# Side-chain edits to a minibinder against a sucrose-specific PTS component

The starting design is a helical minibinder of 68 residues, set against a sequence from the Erwiniaceae PTS system sucrose-specific IIC component, possibly a single domain of that protein. All structures and binding outcomes described here are computed predictions, not measurements.

Target: MEHQRLATAVLAALGGADNLATLRYCASRVRIRLHDSAQLDRQLIEQQPSVRALLEVTVAPQLTELQLVMGPGQARPLYQALVELVGKK

Starting design: PSREEMVSLAERFVEWLRKHPDEYDEEELEFIRAMEEFIQTRSEETYQRLRAKYEQFKPMAEVILNEN

In silico complex, binder last:
């Protein structure tokens, strides 16, 4: 599945499953919070053709959320693939 | 963007969001609500609330709406 390969690359760029603090999605984005933001490889994520943009949003004074903007209908499949990869850990 | 441009972009983004109604998060719901209140009232107060919500959403709305 192409979403599984995308999720593998994205997870590696996020520093692996152990670095994921929260994983959510919505209509427009996959929303991710990391334990250690220094492990983020932004360029690797932005190079993925299915990821339209990577946004870094300050959601609280010491908390930045990563938001992967996906094309229409594509946030949920990436989220589901990431959940599956994290569950195999 | 101008008032007319902002309202037009906000309406287009809300229309896109409505294609995925089961997937809204809290921010998307608040934006849709702000748009609906402005459309129903057309007041300066509801315009300013819509504008504030659009500015929070602008980076992702512009990426999504600029797709080819």
């Amino acid at each position: 599945m192409e979403h599984q390969r995308l999720a593998t690359a994205v997870l590696a760029a996020l520093g692996g499953a152990d670095n994921l603090a929260t994983l959510r999605y919505c209509a427009s984005r996959v929303r991710i919070r990391l334990h250690d933001s220094a492990q983020l490889d932004r360029q690797l994520i932005e190079q993925q053709p299915s990821v339209r943009a990577l946004l870094e949003v300050t959601v609280a004074p010491q908390l930045t959320e990563l938001q992967l903007v996906m094309g229409p209908g594509q946030a949920r499949p990436l989220y589901q693939a990431l959940v599956e990869l994290v569950g195999k850990k | 963007p101008s008032r007319e441009e902002m309202v037009s972009l906000a309406e287009r983004f809300v229309e896109w969001l409505r294609k995925h109604p089961d997937e809204y998060d809290e921010e998307e719901l608040e934006f849709i609500r702000a748009m609906e209140e402005f459309i129903q009232t057309r007041s300066e107060e509801t315009y300013q609330r819509l504008r504030a919500k659009y500015e929070q959403f602008k980076p992702m709305a512009e990426v999504i709406l600029n797709e080819n």

The binder lies across the target's strands and adjoining loops. Its acidic stretch, running from a loop into helix 2, faces two target arginines: Asp25 pairs with Arg29 and Arg31, Glu26 with Arg31, and Glu27 and Glu28 with Arg29. Binder Glu23 and Glu28 hydrogen-bond to the target's Ala27–Ser28 loop, while Trp16 of helix 1 rests on that loop and on target Pro72. Along helix 3, binder Pro59, Met60, Val63 and Ile64 cover a patch around target Leu55 and Val69, and Glu67 forms a salt bridge with target Arg52.

Each variant is made from, and compared with, the best design so far, called the template.

## Variant 1: Ser8Glu, Glu45Gln and Gln56Lys

With Ser8Glu in helix 1 and Glu45Gln and Gln56Lys in helix 3, the modelled interface deteriorates. The variant cannot be placed reliably on the target. None of the original residues makes a steady contact there, so the contacts do not explain the loss. The template is unchanged.

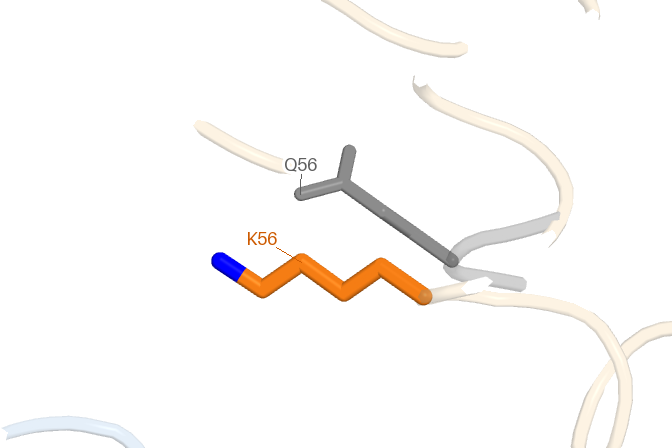
Gln56Lys, with the variant laid onto the template's pose and no target residue near enough to draw; in close-ups the old side chain is gray, the new one orange and target residues blue. Dashes in these pictures mark polar contacts in a single prediction; the text counts only contacts that most of the models share.

## Variant 2: Trp16Ile and Met60Ala

Combining Trp16Ile with Met60Ala makes the modelled interface deteriorate, and the binding position becomes uncertain. In the template, Trp16 covers target Ala27, Ser28 and Pro72, and Met60 reaches target Arg29, Leu55 and Val69. Both replacements are smaller and probably bury less surface, though their effects cannot be separated. Neither is kept.

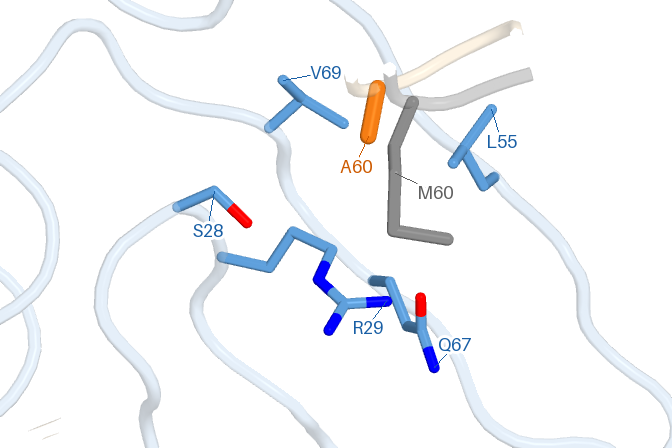
Met60Ala with target Ser28, Arg29, Leu55, Gln67 and Val69.

## Variant 3: Tyr24Trp and Arg51Glu

Tyr24Trp in the loop and Arg51Glu in helix 3 together improve the modelled interface greatly. Tyr24 only grazes target Cys26 and Ala27, Trp24 only grazes Ala27, and neither residue at binder position 51 holds a steady contact.

The gains appear elsewhere: binder Phe57 now leans on target Arg29, and Met60 adds a contact with target Ser28. The edits may act indirectly, through the binder's own packing or a more negative charge near the target's arginines. Both enter the template.

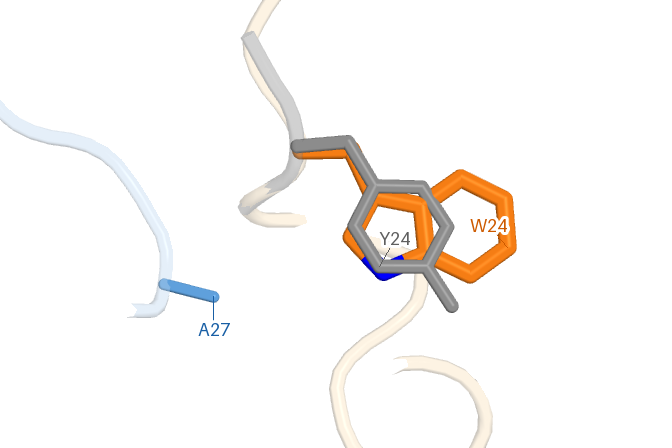
Tyr24Trp beside target Ala27.

## Variant 4: Val63Phe

The single edit Val63Phe causes a sharp deterioration of the modelled interface. In helix 3, Val63 fits against target Arg52 and Val69, whereas with phenylalanine no dependable pose emerges. The likely reason is that an aromatic ring is too bulky for a space that suits valine. The template retains Val63.

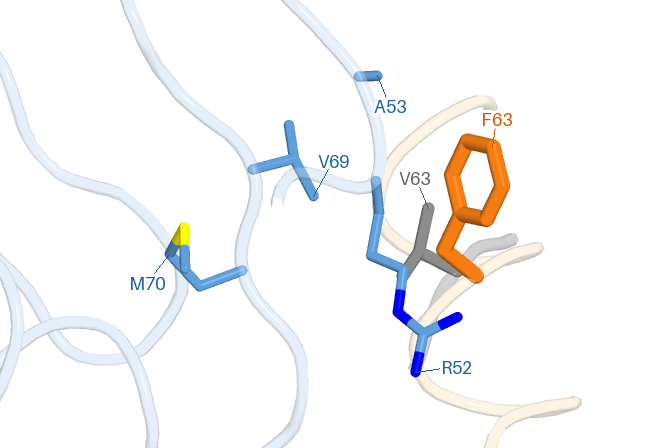
Val63Phe with target Arg52, Ala53, Val69 and Met70.

## Variant 5: Glu26Lys and Glu67Lys

The modelled interface deteriorates severely under Glu26Lys and Glu67Lys. In the template, Glu26 of helix 2 forms salt bridges with target Arg24 and Arg31, and Glu67 of helix 3 forms one with target Arg52. Neither lysine finds a steady partner, and binder Phe57 also leaves target Arg29. Putting positive charges opposite arginines plausibly turns attraction into repulsion, but the share of each edit is unknown. Both glutamates stay.

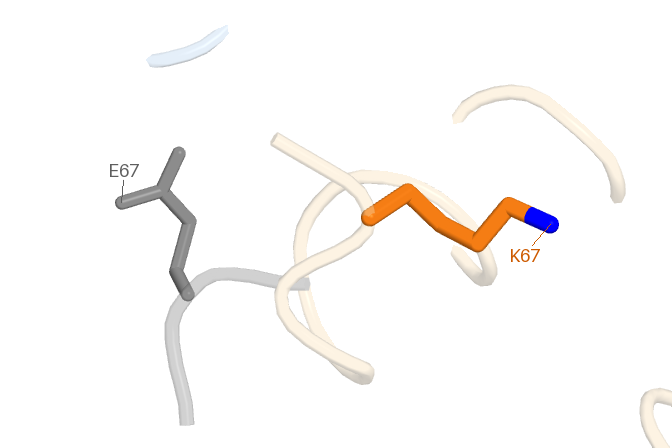
Glu67Lys, with the old binder laid onto the new pose and no target residue close enough to draw.

## Variant 6: Trp16Leu, Glu23Tyr and Glu27Trp

Trp16Leu, Glu23Tyr and Glu27Trp bring a large deterioration in the modelled interface, leaving no well-defined complex. The template's Trp16 lies on target Ala27, Ser28 and Pro72. Its Glu23 sits against target Tyr25 and Ala27, sharing a backbone hydrogen bond with the latter, and its Glu27 brushes target Arg29 and Arg31. Trading two acids for large rings may crowd this basic region, and leucine may cover less than tryptophan. All three edits are dropped.

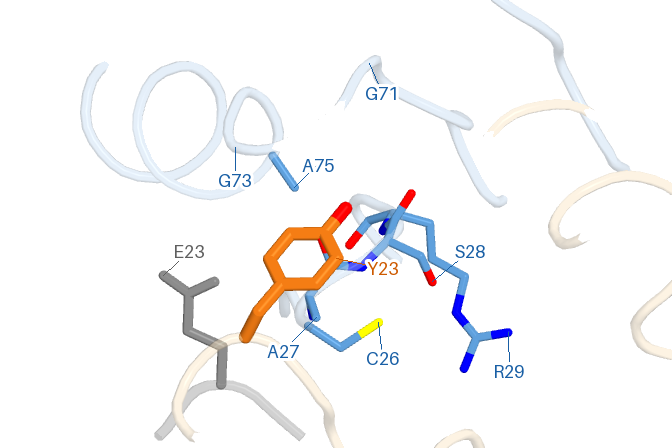
Glu23Tyr, with the variant laid onto the template's pose, near target Cys26, Ala27, Ser28, Arg29, Gly71, Gly73 and Ala75.

## Variant 7: Glu67Asp

Glu67Asp leaves the modelled interface essentially unchanged. Aspartate keeps the salt bridge to target Arg52 and adds a contact with target Pro72. This suggests that either length of acidic side chain can serve here. With no clear gain, the template keeps Glu67.

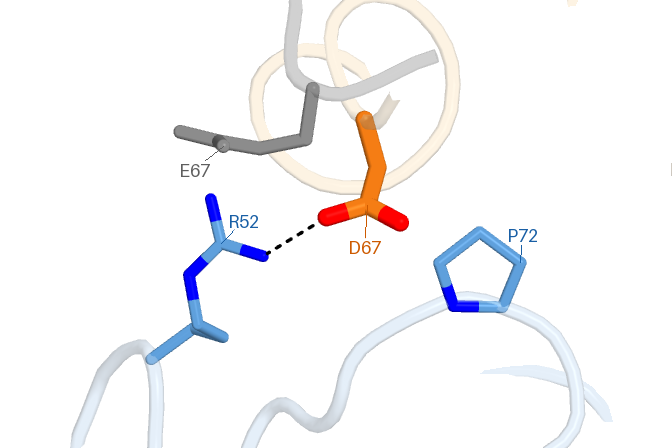
Glu67Asp with target Arg52 and Pro72.

## Variant 8: His20Asn, Phe57Tyr and Ile64Phe

When His20Asn, Phe57Tyr and Ile64Phe are combined, the modelled interface deteriorates markedly. In the template, loop residue His20 makes only a glancing contact with target Ala27. On helix 3, Phe57 rests on target Arg29, and Ile64 on target Ser28 and Pro72. The variant's placement is too uncertain to assign new contacts. Added bulk at the two helix positions is a possible cause, and the template stands.

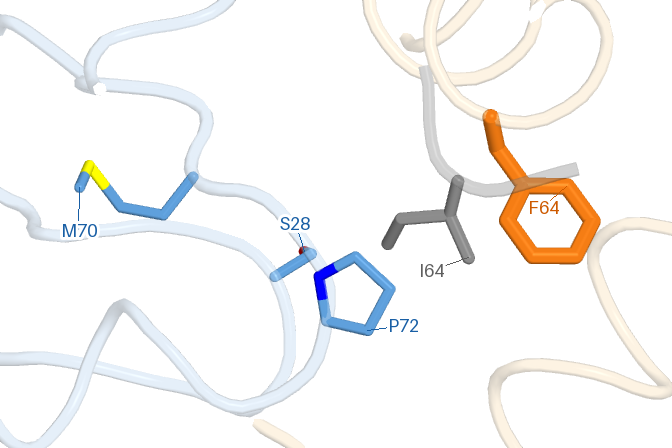
Ile64Phe with target Ser28, Met70 and Pro72.

## Variant 9: Leu17Met, Glu27Asp and Val63Ser

Leu17Met, Glu27Asp and Val63Ser make the modelled interface deteriorate steeply, with no reliable pose. The first two sites are peripheral in the template: Leu17 skims target Ala27, and Glu27 skims target Arg29 and Arg31. Val63 is more firmly engaged with target Arg52 and Val69, and a small polar serine would offer them less nonpolar surface. That makes it the likeliest culprit, although it is not isolated. Nothing is carried forward.

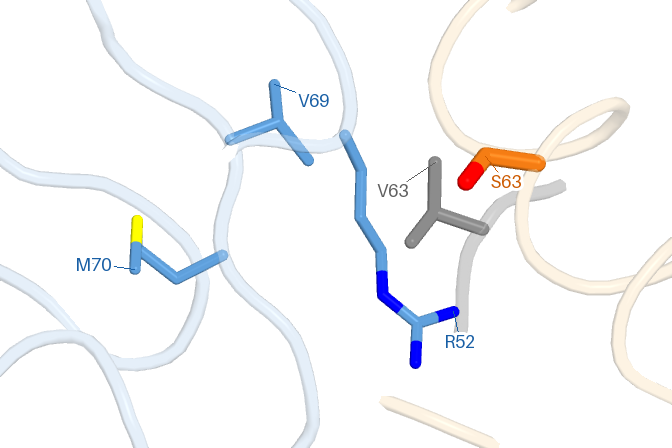
Val63Ser with target Arg52, Val69 and Met70.

## Variant 10: Glu28Ile

The modelled interface improves with Glu28Ile alone. In helix 2, Glu28 contacts target Cys26 and Ala27 and hydrogen-bonds to the backbone of target Ala27 and Ser28, as well as to the Ser28 side chain. Isoleucine gives all this up and lies against target Arg29, whose long side chain offers some nonpolar surface.

The pose shifts as well. Binder Trp16 leaves the target, Asp22 gains packing and a backbone hydrogen bond with target Ala27, and Glu23 now bonds to the backbone of target Ser28. The benefit probably comes from this new seating, in which the binder's loop takes over the polar contacts. Ile28 joins the template.

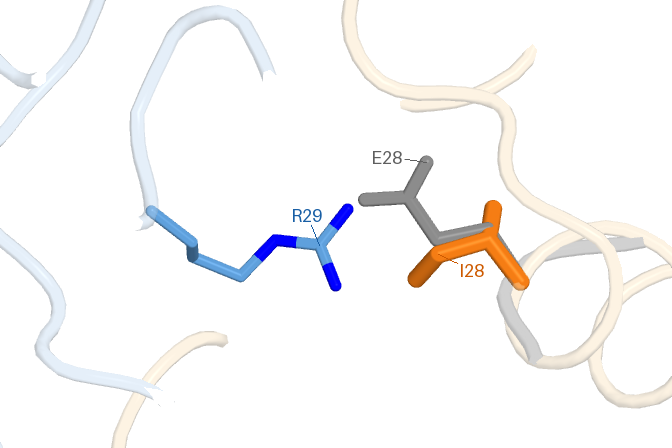
Glu28Ile beside target Arg29, with the old binder laid onto the new pose.

## Variant 11: Glu23Gln and Val63Glu

A large deterioration of the modelled interface follows Glu23Gln and Val63Glu, and the binder has no settled position. In the template, Glu23 packs against target Ala27 and Ser28, hydrogen-bonds with Ser28 and Arg29, and forms a salt bridge to Arg29. Glutamine can hydrogen-bond but lacks the charge. Val63Glu, meanwhile, puts an acid where valine meets target Val69, and any attraction to nearby target Arg52 does not rescue the variant. Either edit could be responsible, and neither is adopted.

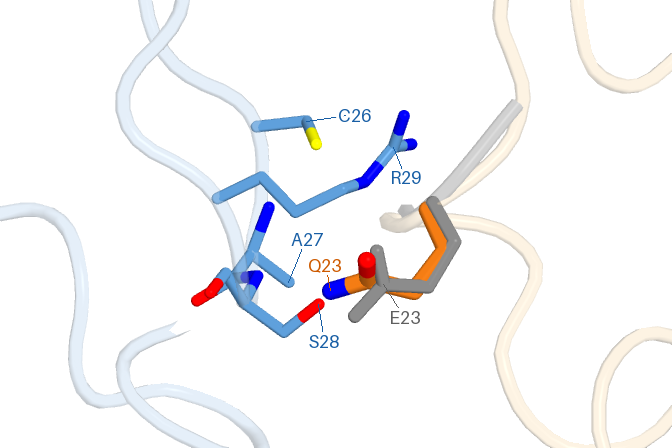
Glu23Gln, with the variant laid onto the template's pose, near target Cys26, Ala27, Ser28 and Arg29.

## Variant 12: Phe57Leu, Met60Ala and Val63Ile

With Phe57Leu, Met60Ala and Val63Ile, all in helix 3, the modelled interface deteriorates heavily. In the template, Phe57 now lies on target Leu55 and Val57, Met60 spans target Arg29, Leu55 and Val69, and Val63 meets target Arg52 and Val69. The replacements are all nonpolar, yet the variant cannot be positioned with confidence, which suggests that size and shape matter on this patch. The template is retained.

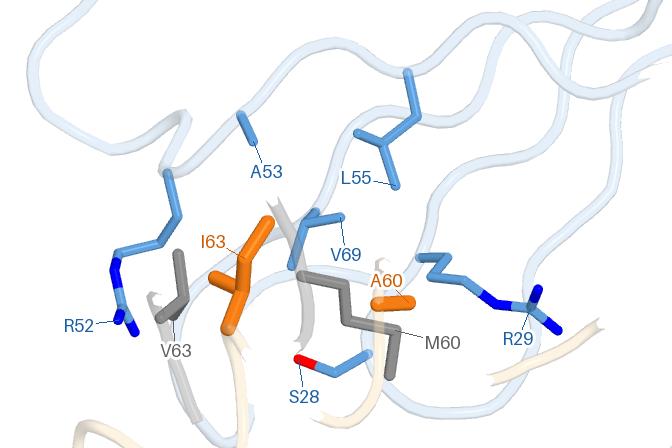
Met60Ala and Val63Ile with target Ser28, Arg29, Arg52, Ala53, Leu55 and Val69.

## Variant 13: Pro59Ile and Glu67Ser

Pro59Ile and Glu67Ser lead to a pronounced deterioration of the modelled interface. Binder position 59 trades target Leu55 for Ala53. Ser67 touches target Pro72 but cannot replace the salt bridge to Arg52, and a new contact between binder Asp25 and target Cys26 does not compensate. Loss of the acid is a plausible cause, consistent with the aspartate and lysine variants, though Ile59 may contribute. Both edits are discarded.

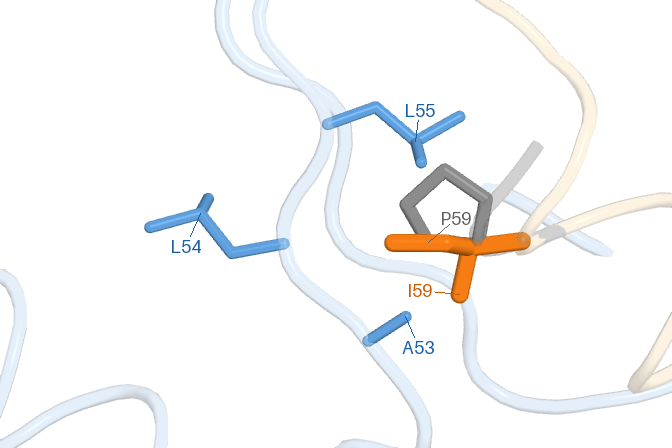
Pro59Ile with target Ala53, Leu54 and Leu55.

## Variant 14: Ile28Glu, Gln56Lys and Pro59Ile

The reversion Ile28Glu, joined by Gln56Lys and Pro59Ile, makes the modelled interface deteriorate. Glu28 recovers its hydrogen bonds to the target's Ala27–Ser28 loop and forms a salt bridge with Arg29. The pose moves back toward the earlier arrangement: binder Trp16 returns to the target, Asp22 releases target Ala27, and Glu23 loses its bond to the Ser28 backbone.

Lys56 makes no steady contact, whereas Gln56 touches target Val57 and bonds to the Thr58 backbone. Ile59 has only light contacts in place of proline's packing on target Leu55. The result fits a preference for the Ile28 pose, though all three edits may matter. The template stays as it is.

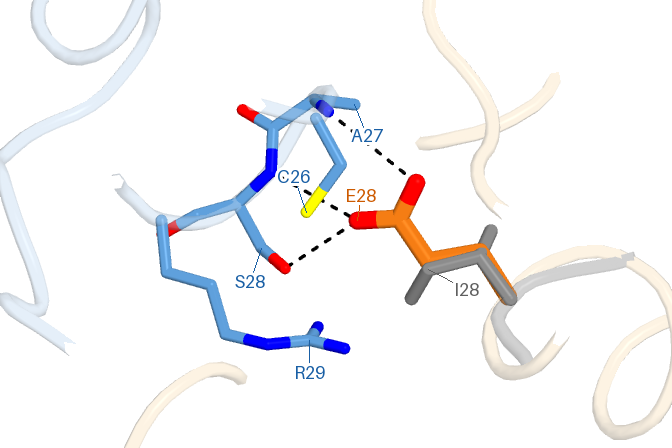
Ile28Glu, with the old binder laid onto the new pose, near target Cys26, Ala27, Ser28 and Arg29.

## Variant 15: Asp22Glu, Glu27Gln and Pro59Lys

Under Asp22Glu, Glu27Gln and Pro59Lys, the modelled interface improves. Glu22 keeps aspartate's packing and backbone hydrogen bond with target Ala27. Gln27 lies on target Val57 and Val59 as Glu27 does, but no longer places a negative charge near target Glu65. Lys59 contacts target Ala53 instead of Leu55. Elsewhere, binder Asp25 gains target Cys26, and Gln56 moves its hydrogen bond from the backbone of target Thr58 to the side chain.

Relief of charge repulsion is a reasonable explanation, but no edit is isolated. Since Ile59 also reaches Ala53, that contact alone is unlikely to account for the gain. All three edits pass into the template.

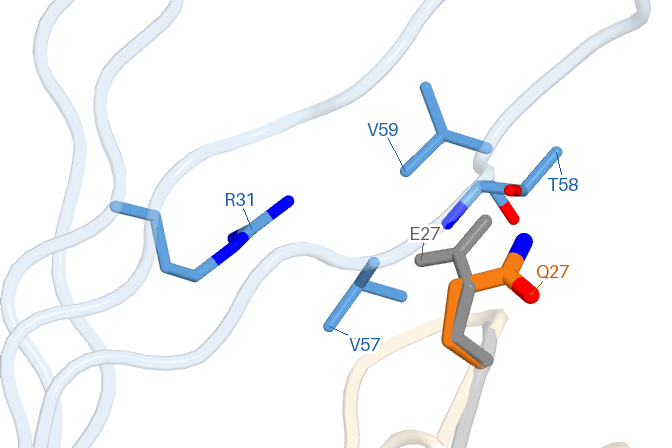
Glu27Gln with target Arg31, Val57, Thr58 and Val59.

## Variant 16: Glu22Asp and Ile64Asn

Glu22Asp with Ile64Asn makes the modelled interface deteriorate strongly, and no trustworthy pose remains. Aspartate at position 22 makes the same contacts with target Ala27 in the previous template as glutamate does in this one. Suspicion therefore falls more on Ile64Asn, which puts a polar amide where isoleucine rests on target Pro72. Neither edit is kept.

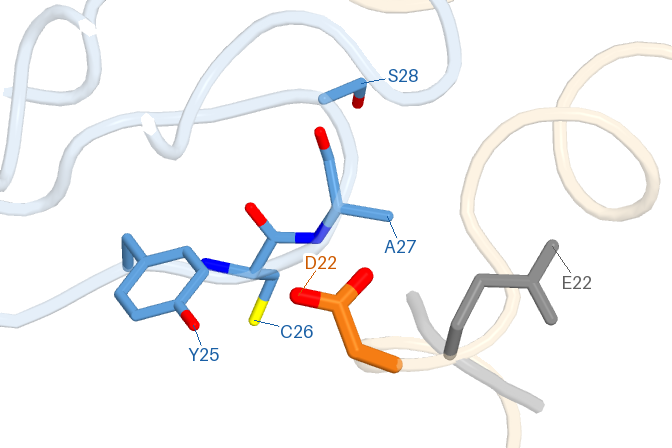
Glu22Asp, with the variant laid onto the template's pose, near target Tyr25, Cys26, Ala27 and Ser28.

## The resulting design

The best design overall is variant 15, which carries Asp22Glu, Tyr24Trp, Glu27Gln, Glu28Ile, Arg51Glu and Pro59Lys. Its modelled interface is confidently predicted and greatly improved over the start.

Final design: PSREEMVSLAERFVEWLRKHPEEWDEQILEFIRAMEEFIQTRSEETYQRLEAKYEQFKKMAEVILNEN

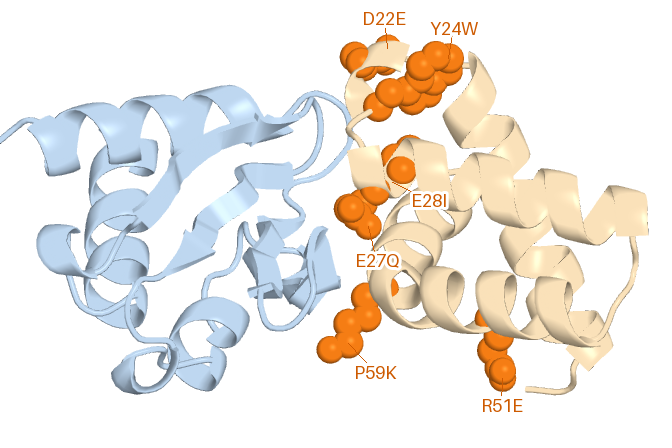
The whole final complex, with the target in pale blue, the binder in pale orange and side chains that differ from the start as orange spheres.

## What the predictions favor against this target

The predictions favor acids placed opposite the target's arginines: binder Glu23 at Arg29, Asp25 at Arg29 and Arg31, and glutamate or aspartate at position 67 for Arg52. Acid is not favored everywhere, however. Isoleucine outperforms glutamate at binder position 28, in a pose where residues 22 and 23 hydrogen-bond to the target's Ala27–Ser28 loop. Neutral Gln27 appears to suit the region by target Val57, Val59 and Glu65.

Helix 3 is predicted to need closely fitted nonpolar side chains. Binder Phe57 and Met60 cover target Leu55, Val57 and Val69, Val63 sits between Arg52 and Val69, and Ile64 rests on Pro72. Binder Gln56 adds a hydrogen bond to target Thr58. Trp24 and Glu51 are worth keeping as a pair, although their predicted benefit seems indirect.

The clearest change to avoid is an aromatic ring at binder position 63. On the weaker evidence of combined edits, the predictions also disfavor shrinking Met60, polar residues at positions 63 and 64, lysines facing the target's arginines, and loss of the negative charge at position 23 or 67.